# Side-chain replacements in a minibinder for a thioredoxin family protein

The target is a thioredoxin family protein from Rhodobacterales.

Target sequence: MIKLLAFLFAVAVPTTASADLYLLMAEEDGCIWCERWNDEIAHIYPKTAEGRVAPLQRYDLHGETPDVVFERRVHFTPTFILVDDGRELGRIEGYPGEDFFWGLLSLMFDRANVSLDQKG

Starting binder: NDDEDGPLGETRRERDERAKKAAKKALERWIANLRASPSNGKEDIEEAVEEATRQLVALFNSKGFDPEAILQ

This is the structural model for those sequences.
């Protein structure tokens, strides 16, 4: 009886990161720094805690714009936008290199209260 | 006060200098990316550099580093 209620509390919202949480990458043809990010990060990203919590999605800056409420226009490629429930929670404009990208991404997740270390 | 936090062989100042060099390199790459973007404008670049600096400062704060190490 009471044990089942305690179990439900323990499992209640174990993944409050919504099913609509993702990392959106704005890209375009001829974007050299997008290519650099693809070479250095893209194959690693889905294997990381960040990539599992917020899967990568891409859009062409000159193509169909996703249904997202942006805080401002996207002017730079690459631009990485953390999206939850169709709303921008934060962005990284440009690619600062491998060493700082991960730190900035983690900070953005922290400020959005997104847990990174699931089932460590 | 720089010298108080060095119980190890490396002083806090030496760690902060390494972090400063890394941050300056990252900012240089970041500026190069912004300048190469097809849609850039002068006002957009200056604003983006200020935001990038603010993000690096916030990163240092979150990790307990001295953020003034970036502002040099």
């Amino acid at each position: 009886m009471i044990k089942l209620l305690a179990f439900l509390f323990a499992v209640a919202v174990p993944t409050t990161a919504s099913a609509d949480l993702y990392l959106l990458m704005a890209e375009e043809d001829g974007c050299i720094w997008c290519e650099r990010w693809n070479d250095e990060i893209a194959h690693i990203y889905p294997k990381t805690a960040e990539g599992r919590v917020a899967p990568l999605q891409r859009y062409d800056l000159h193509g169909e714009t996703p249904d997202v409420v942006f805080e401002r226009r996207v002017h730079f490629t690459p631009t990485f936008i953390l999206v939850d429930d169709g709303r921008e929670l934060g962005r990284i404009e440009g690619y600062p290199g491998e060493d700082f990208f991960w730190g900035l991404l983690s900070l953005m997740f922290d400020r959005a209260n997104v847990s990174l270390d699931q089932k460590g | 006060n720089d010298d108080e936090d060095g119980p190890l062989g490396e002083t806090r100042r030496e760690r902060d200098e390494r972090a400063k060099k890394a941050a300056k390199k990252a900012l240089e790459r970041w500026i190069a990316n912004l300048r190469a973007s097809p849609s850039n404008g002068k006002e957009d670049i200056e604003e983006a550099v200020e935001e990038a600096t603010r993000q690096l400062v916030a990163l240092f704060n979150s990790k307990g580093f001295d953020p003034e190490a970036i502002l040099q």

Every structure and binding effect here is computed, not measured.

1. The first variant applies A23S/A32M to the starting binder, our initial template (the best design so far). Binder Ala23 rests against target Phe100, while Ala32 has no steady partner. What does the pair do to predicted affinity? It lowers it, and no reliable binding position emerges. A polar serine may suit the phenyl ring poorly, but either replacement could be responsible.

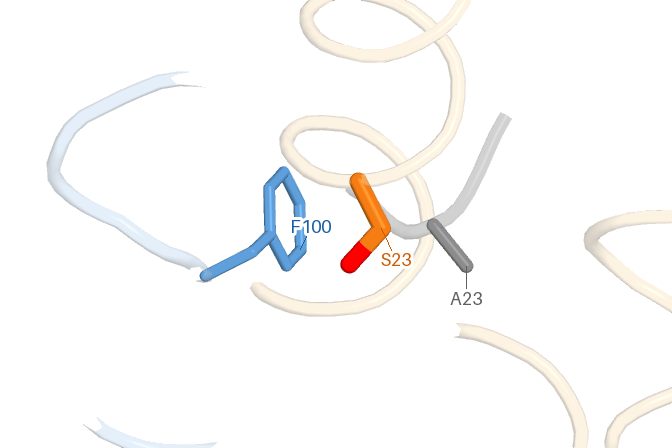
A23S beside target Phe100, with the old side chain gray, the new one orange and the target blue. These views use one predicted model apiece and draw its polar contacts as dashes; only those that persist from model to model count as bonds in the text.

2. Binder Ala58 grazes target Leu107, and binder Leu59 lies against target Phe100, Gly103 and Leu104. Is predicted binding preserved in A58F/L59H? No, it is sharply reduced, and the complex cannot be modelled with confidence. Crowding at 58 or a polar ring on this greasy patch could explain it.

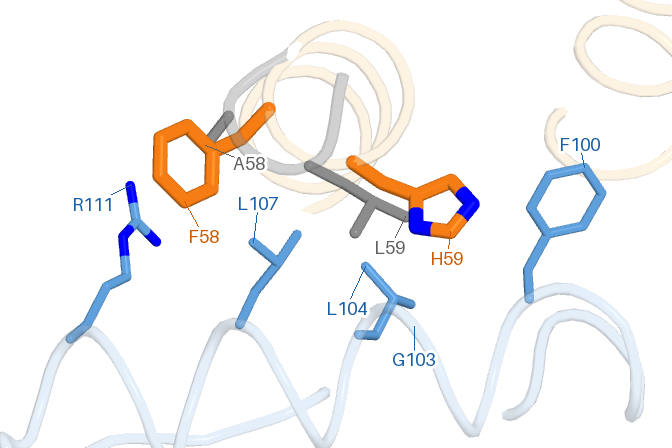
A58F/L59H with target Phe100, Gly103, Leu104 and Leu107.

3. Binder Asn33 touches target Trp33 and Gly94 and hydrogen-bonds to the backbone at Thr77 and Tyr95. Up, down or flat: predicted binding after N33Q? Far up, and this becomes the template. Gln33 keeps those contacts except the Thr77 bond. Binder Trp30 gains target Ile92 and binder Asn40 bonds to target His75, while binder Pro38 and Leu59 each lose a partner. The longer amide may let its neighbours settle more comfortably.

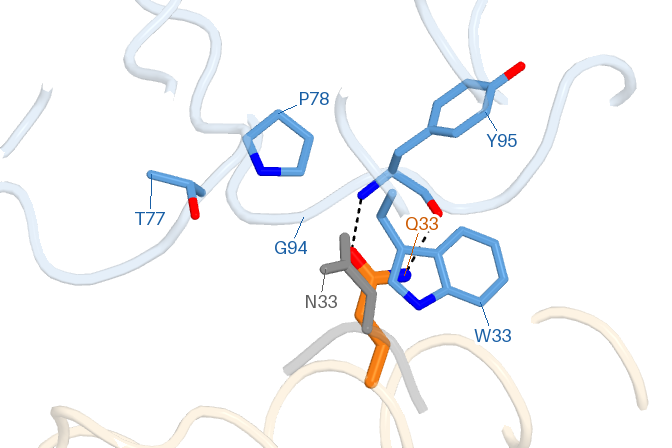
N33Q with target Trp33, Thr77, Gly94 and Tyr95.

4. Binder Ala23 and Leu34 meet target Phe100 and Phe76, respectively. With A23S/L34Y, is the binder predicted to become less sticky? Yes, much less, with no dependable bound arrangement. Tyrosine may be too large for the leucine's space, although A23S again clouds the cause.

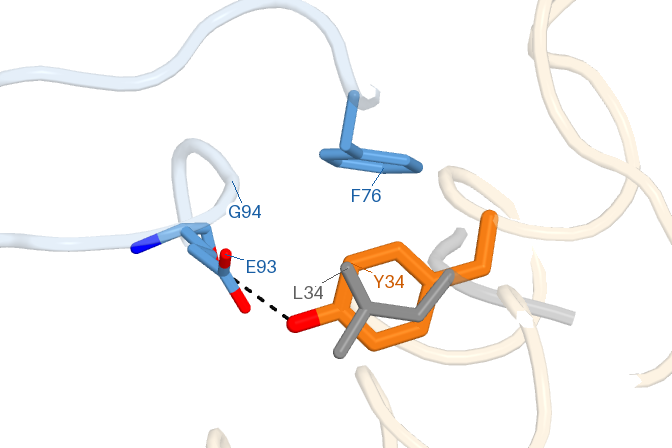
L34Y with target Phe76, Glu93 and Gly94.

5. In the binder's loop, Ser39 has no steady partner, while Asn40 hydrogen-bonds to target His75 and touches Phe76. How would modelled binding shift with S39N/N40A? It would strengthen, and both replacements carry forward. Asn39 hydrogen-bonds to target Glu28, touches Leu61 and bonds to His75 through its own backbone. Ala40 still lies against His75 and Phe76. The loop's wider reach probably outweighs the lost Asn40 bonds.

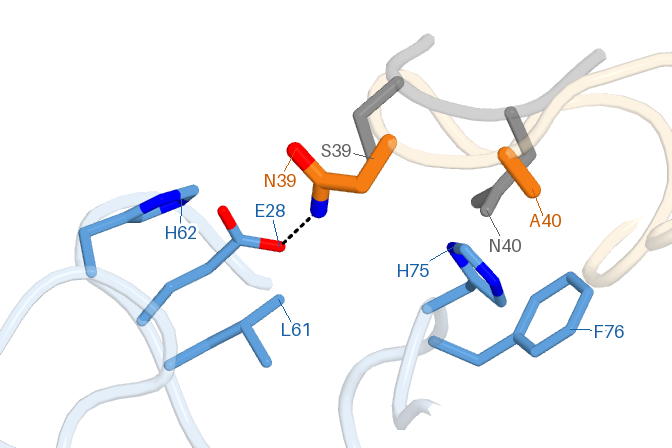
S39N/N40A with target Glu28, Leu61, His75 and Phe76.

6. Binder Leu56 sits against target Phe100. What does L56F do to computed affinity? It leaves it about unchanged, so the template keeps leucine. The new ring meets the same Phe100, suggesting that either hydrophobic side chain serves.

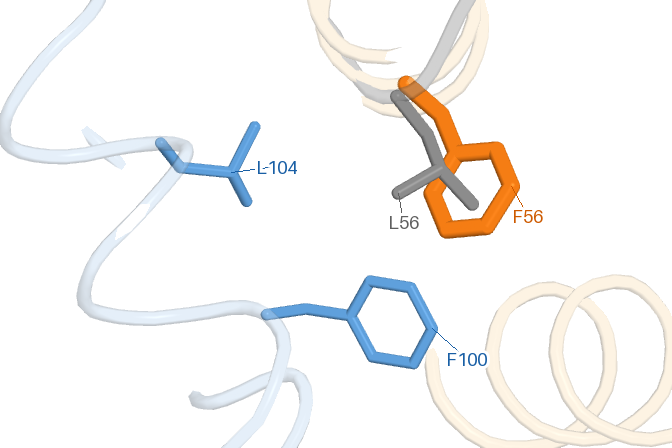
L56F with target Phe100 and Leu104.

7. Binder Glu51 brushes target Arg72 and Arg111, and binder Leu59 covers target Gly103 and Leu104. Is predicted binding preserved in E51V/L59Q? Yes, essentially. Val51 only skims Arg72, while Gln59 stays against Gly103 and hydrogen-bonds to the Leu104 backbone. That bond may offset some lost hydrophobic contact.

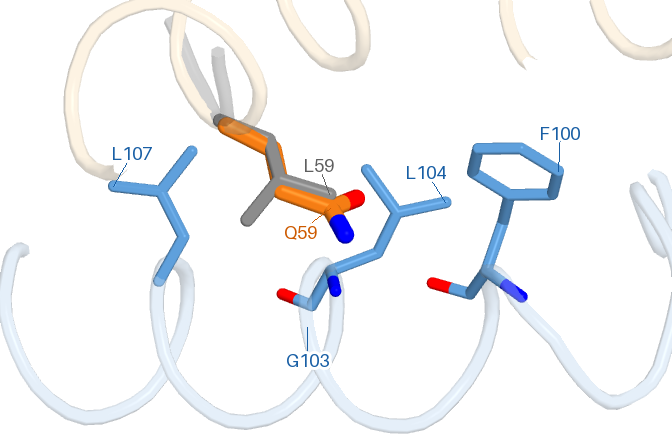
L59Q with target Phe100, Gly103, Leu104 and Leu107.

8. Binder Arg29 leans on target Trp33 near the similarly charged Arg36, and binder Pro38 just reaches target Glu28. Does computed binding go up, down or stay flat after R29W/P38Y? Far down, leaving the binder's placement uncertain. Removing a likely charge repulsion is not enough here, perhaps because one or both large aromatics fit poorly.

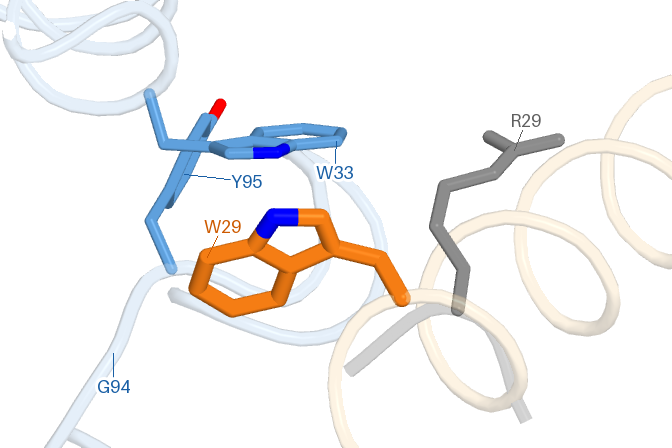
R29W with target Trp33, Gly94 and Tyr95.

9. Binder Asp44 touches and hydrogen-bonds to target His75. Does D44H make the modelled binder less sticky? No, it is about equally sticky. His44 keeps the contact without the hydrogen bond, so that bond seems dispensable.

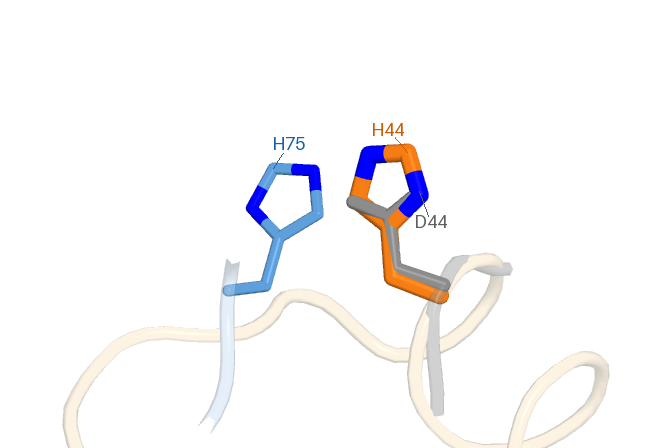
D44H beside target His75.

10. Binder Leu34, in the first helix, nestles against target Phe76 and Glu93. How would predicted binding shift with L34P? It would weaken greatly, and no trustworthy complex is found. Proline lacks the backbone hydrogen that a helix uses, so it probably distorts this segment as well as removing leucine's packing.

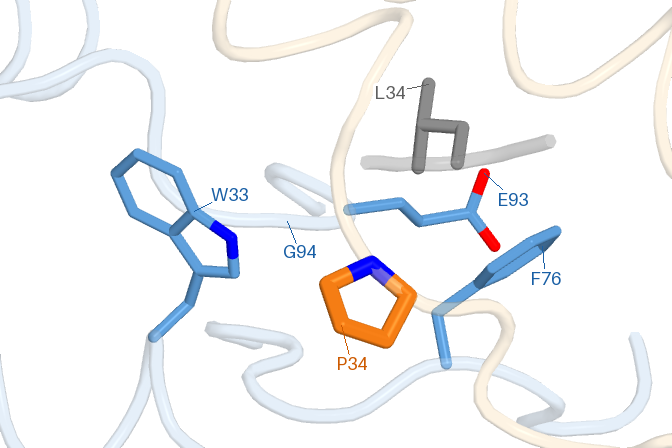
L34P laid onto the template's pose, with target Trp33, Phe76, Glu93 and Gly94.

11. Binder Phe60 grazes target Phe100, and binder Pro67, in the third helix, has no steady target contact. What does F60M/P67G do to predicted affinity? It raises it, and the pair joins the template. Met60 still only brushes Phe100 and Gly67 finds no partner. Binder Trp30 regains target Ile92, a contact lost with S39N/N40A. The replacements' own contacts do not explain the gain, which may be indirect.

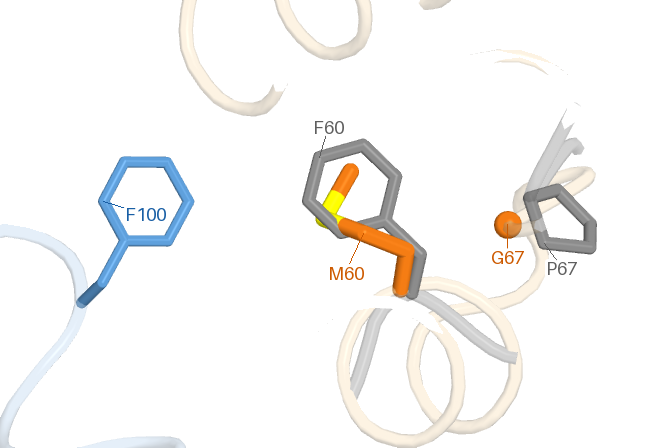
F60M/P67G with target Phe100.

12. Binder Leu56 meets target Phe100, and binder Leu59 meets target Gly103 and Leu104. Does computed binding hold up in L56K/L59V? No, it is reduced. Lys56 still touches Phe100 and Val59 adds target Leu107, but binder Ala23 loses Phe100 and Trp30 loses target Ile92. A charge beside the hydrophobic patch is a plausible cost.

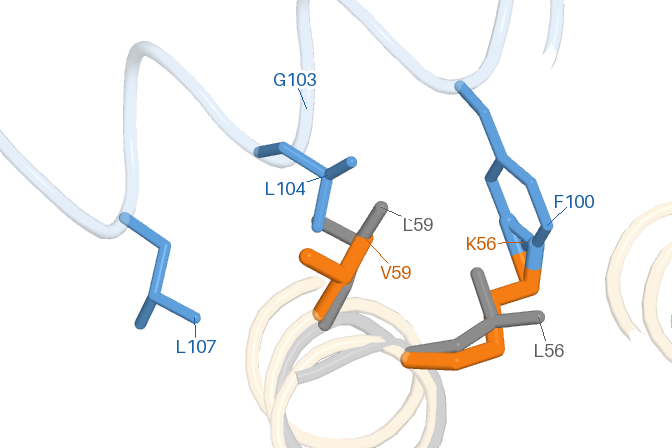
L56K/L59V with target Phe100, Gly103, Leu104 and Leu107.

13. Binder Ala40 rests on target His75 and Phe76, and binder Asp44 hydrogen-bonds to that histidine. Up, down or flat: predicted binding after A40T/D44N? Flat. Thr40 and Asn44 reproduce the old contacts, suggesting that 40 has a little spare room and 44 needs no negative charge.

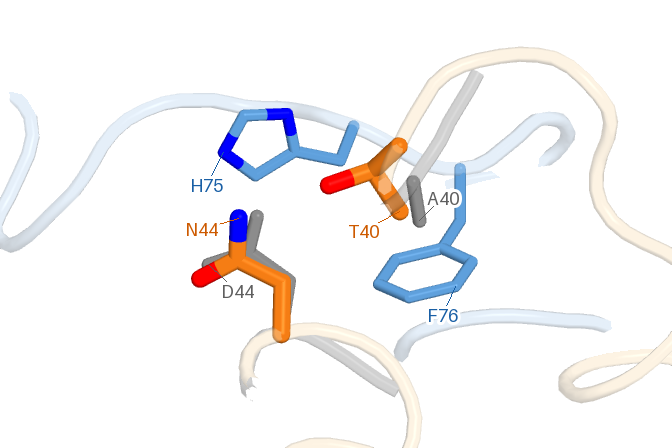
A40T/D44N with target His75 and Phe76.

14. D44E/L59Y lengthens the binder acid bonded to target His75 and replaces the leucine over target Gly103 and Leu104. Is the binder expected to become less sticky? No, it sticks about as well. Glu44 touches His75 without the bond, and Tyr59 adds target Phe100 to leucine's contacts. Position 59 apparently has room for a ring.

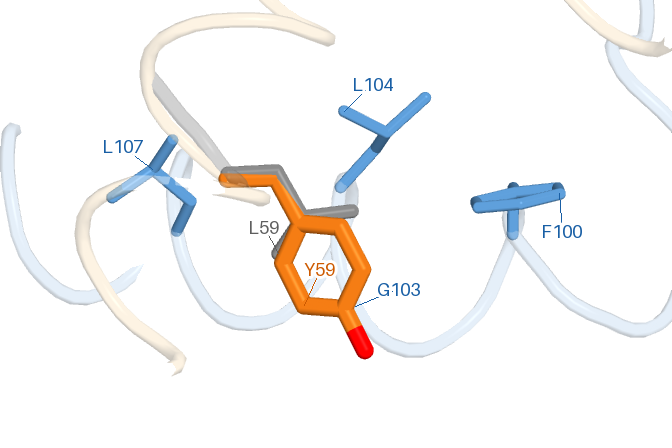
L59Y with target Phe100, Gly103, Leu104 and Leu107.

15. Binder Ile45 touches target Phe76, and binder Leu59 lies over target Gly103 and Leu104. How would predicted binding shift with I45V/L59V? It would hardly move. Both valines keep those partners, and Val59 and binder Ala58 pick up target Leu107, though Trp30 loses target Ile92. Tolerance of valine here points to Lys56 as the likelier problem in variant 12.

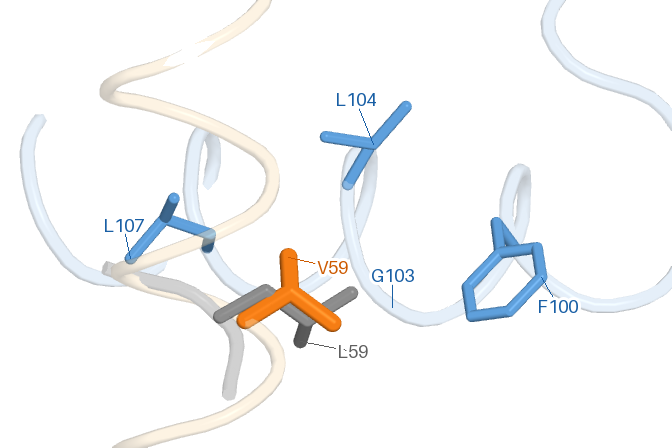
L59V with target Phe100, Gly103, Leu104 and Leu107.

16. Binder Ala48 and Leu56 face target Phe76 and Phe100, respectively. What does A48I/L56F do to modelled affinity? It lowers it. Phe56 keeps Phe100, but Ile48 trades Phe76 for target Glu93. Binder Asp44 gains a salt bridge to target Arg73, while binder Asn39 and Ala40 lose target Leu61 and Phe76. Since L56F alone was neutral, the branched isoleucine probably nudges the loop out of place.

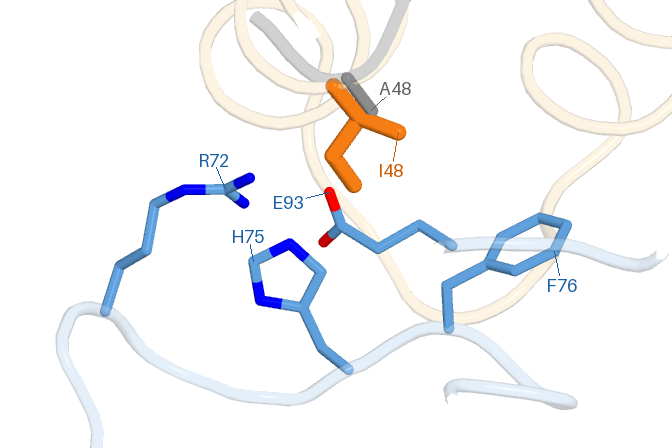
A48I with target Arg72, His75, Phe76 and Glu93.

17. Binder Ala48 abuts target Phe76, while binder Ala58 skims target Leu107 and Arg111. Is predicted binding preserved in A48Y/A58Y? No, it falls steeply. Tyr48 reaches target Arg72, His75, Phe76 and Glu93, and Tyr58 presses on Leu107, yet binder Trp30, Leu34 and Asp44 all lose contacts. One or both rings may prop the surfaces apart, so a side chain that touches more need not improve the overall fit.

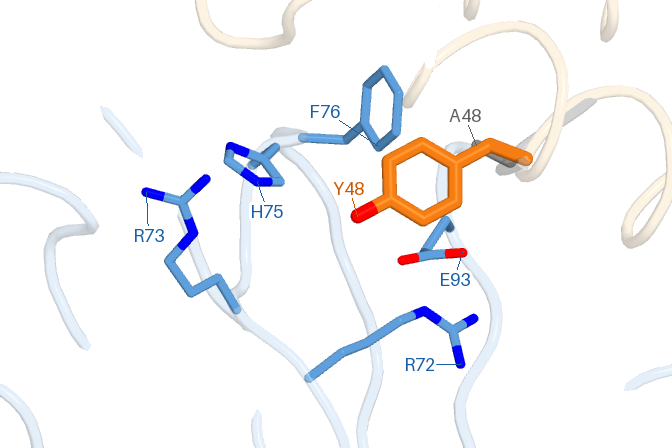
A48Y with target Arg72, His75, Phe76 and Glu93.

18. Binder Lys42 has no steady target partner, and binder Leu56 touches target Phe100. Is computed binding up, down or flat after K42E/L56F? Flat. Glu42 finds no partner either, and Phe56 stays on Phe100. Binder Leu59 gains target Phe100 and Leu107 as Trp30 loses target Ile92. The charge reversal probably lies too far from the interface to matter.

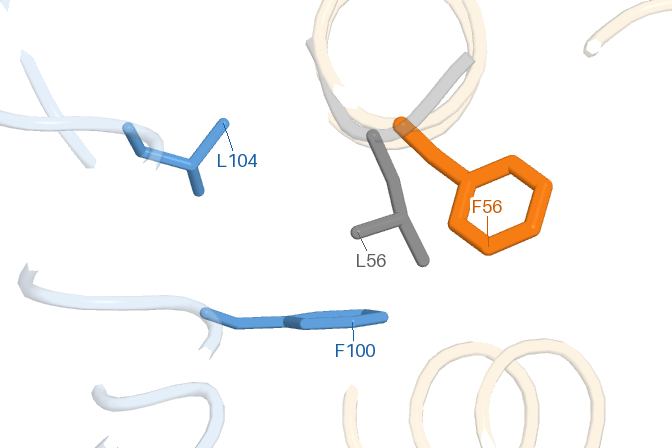
L56F with target Phe100 and Leu104.

19. Binder Asn39 hydrogen-bonds to target Glu28 and touches Leu61, while binder Leu56 meets target Phe100. With N39D/L56P, is the binder predicted to be less sticky? Yes, far less, and it cannot be placed reliably. Aspartate may repel Glu28 and proline may disrupt the second helix, but their effects cannot be separated.

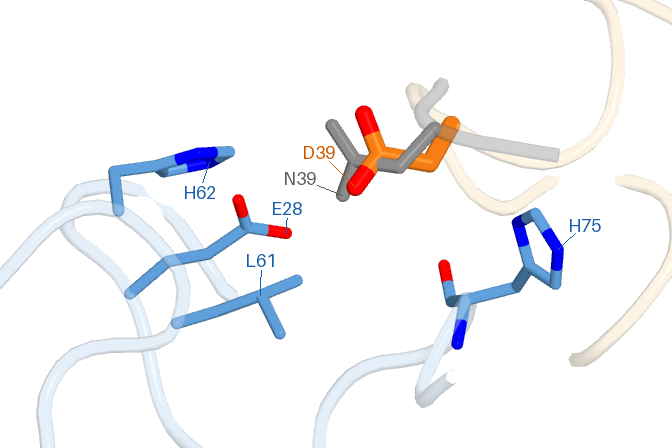
N39D with target Glu28, Leu61, His62 and His75.

The best design overall is variant 11, which carries N33Q/S39N/N40A/F60M/P67G. It forms a confidently modelled interface and is predicted to bind far better than the start.

Final binder: NDDEDGPLGETRRERDERAKKAAKKALERWIAQLRASPNAGKEDIEEAVEEATRQLVALMNSKGFDGEAILQ

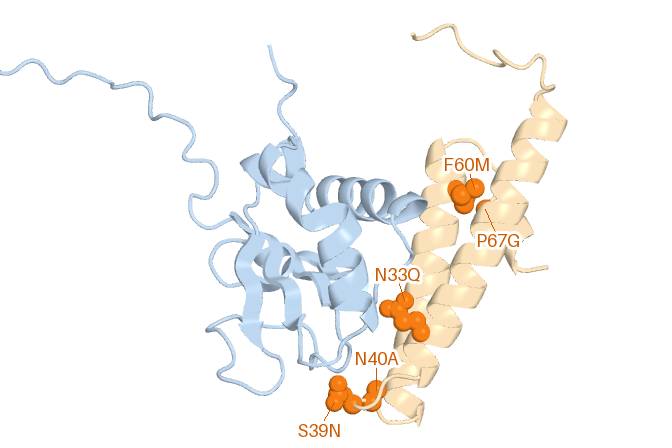
The final complex, with the target pale blue, the binder pale orange and side chains that differ from the start as orange spheres.

The predictions favor a binder whose first helix combines packing with hydrogen bonds to the target's backbone. Binder Trp30 covers target Ile92, Pro96 and Leu104 and bonds to Glu93, while binder Gln33, the clearest single improvement, bonds to target Tyr95. Around target Phe76, they favor leucine at binder position 34, isoleucine or valine at 45 and a small alanine at 48. The loop does best with a neutral amide at 39, facing target Glu28, paired with a small residue at 40. Target Phe100 suits nonpolar partners: alanines at 23 and 26, and leucine or phenylalanine at 56. Binder Met60 and Gly67 are favored as a pair, and positions 44 and 59 accept varied side chains.

The predictions argue against proline at 34. They also caution against bulk at 48, aromatics at 29, 34, 38 or 58, serine at 23, an acid at 39, and lysine or proline at 56, though each of these was tested only alongside another replacement.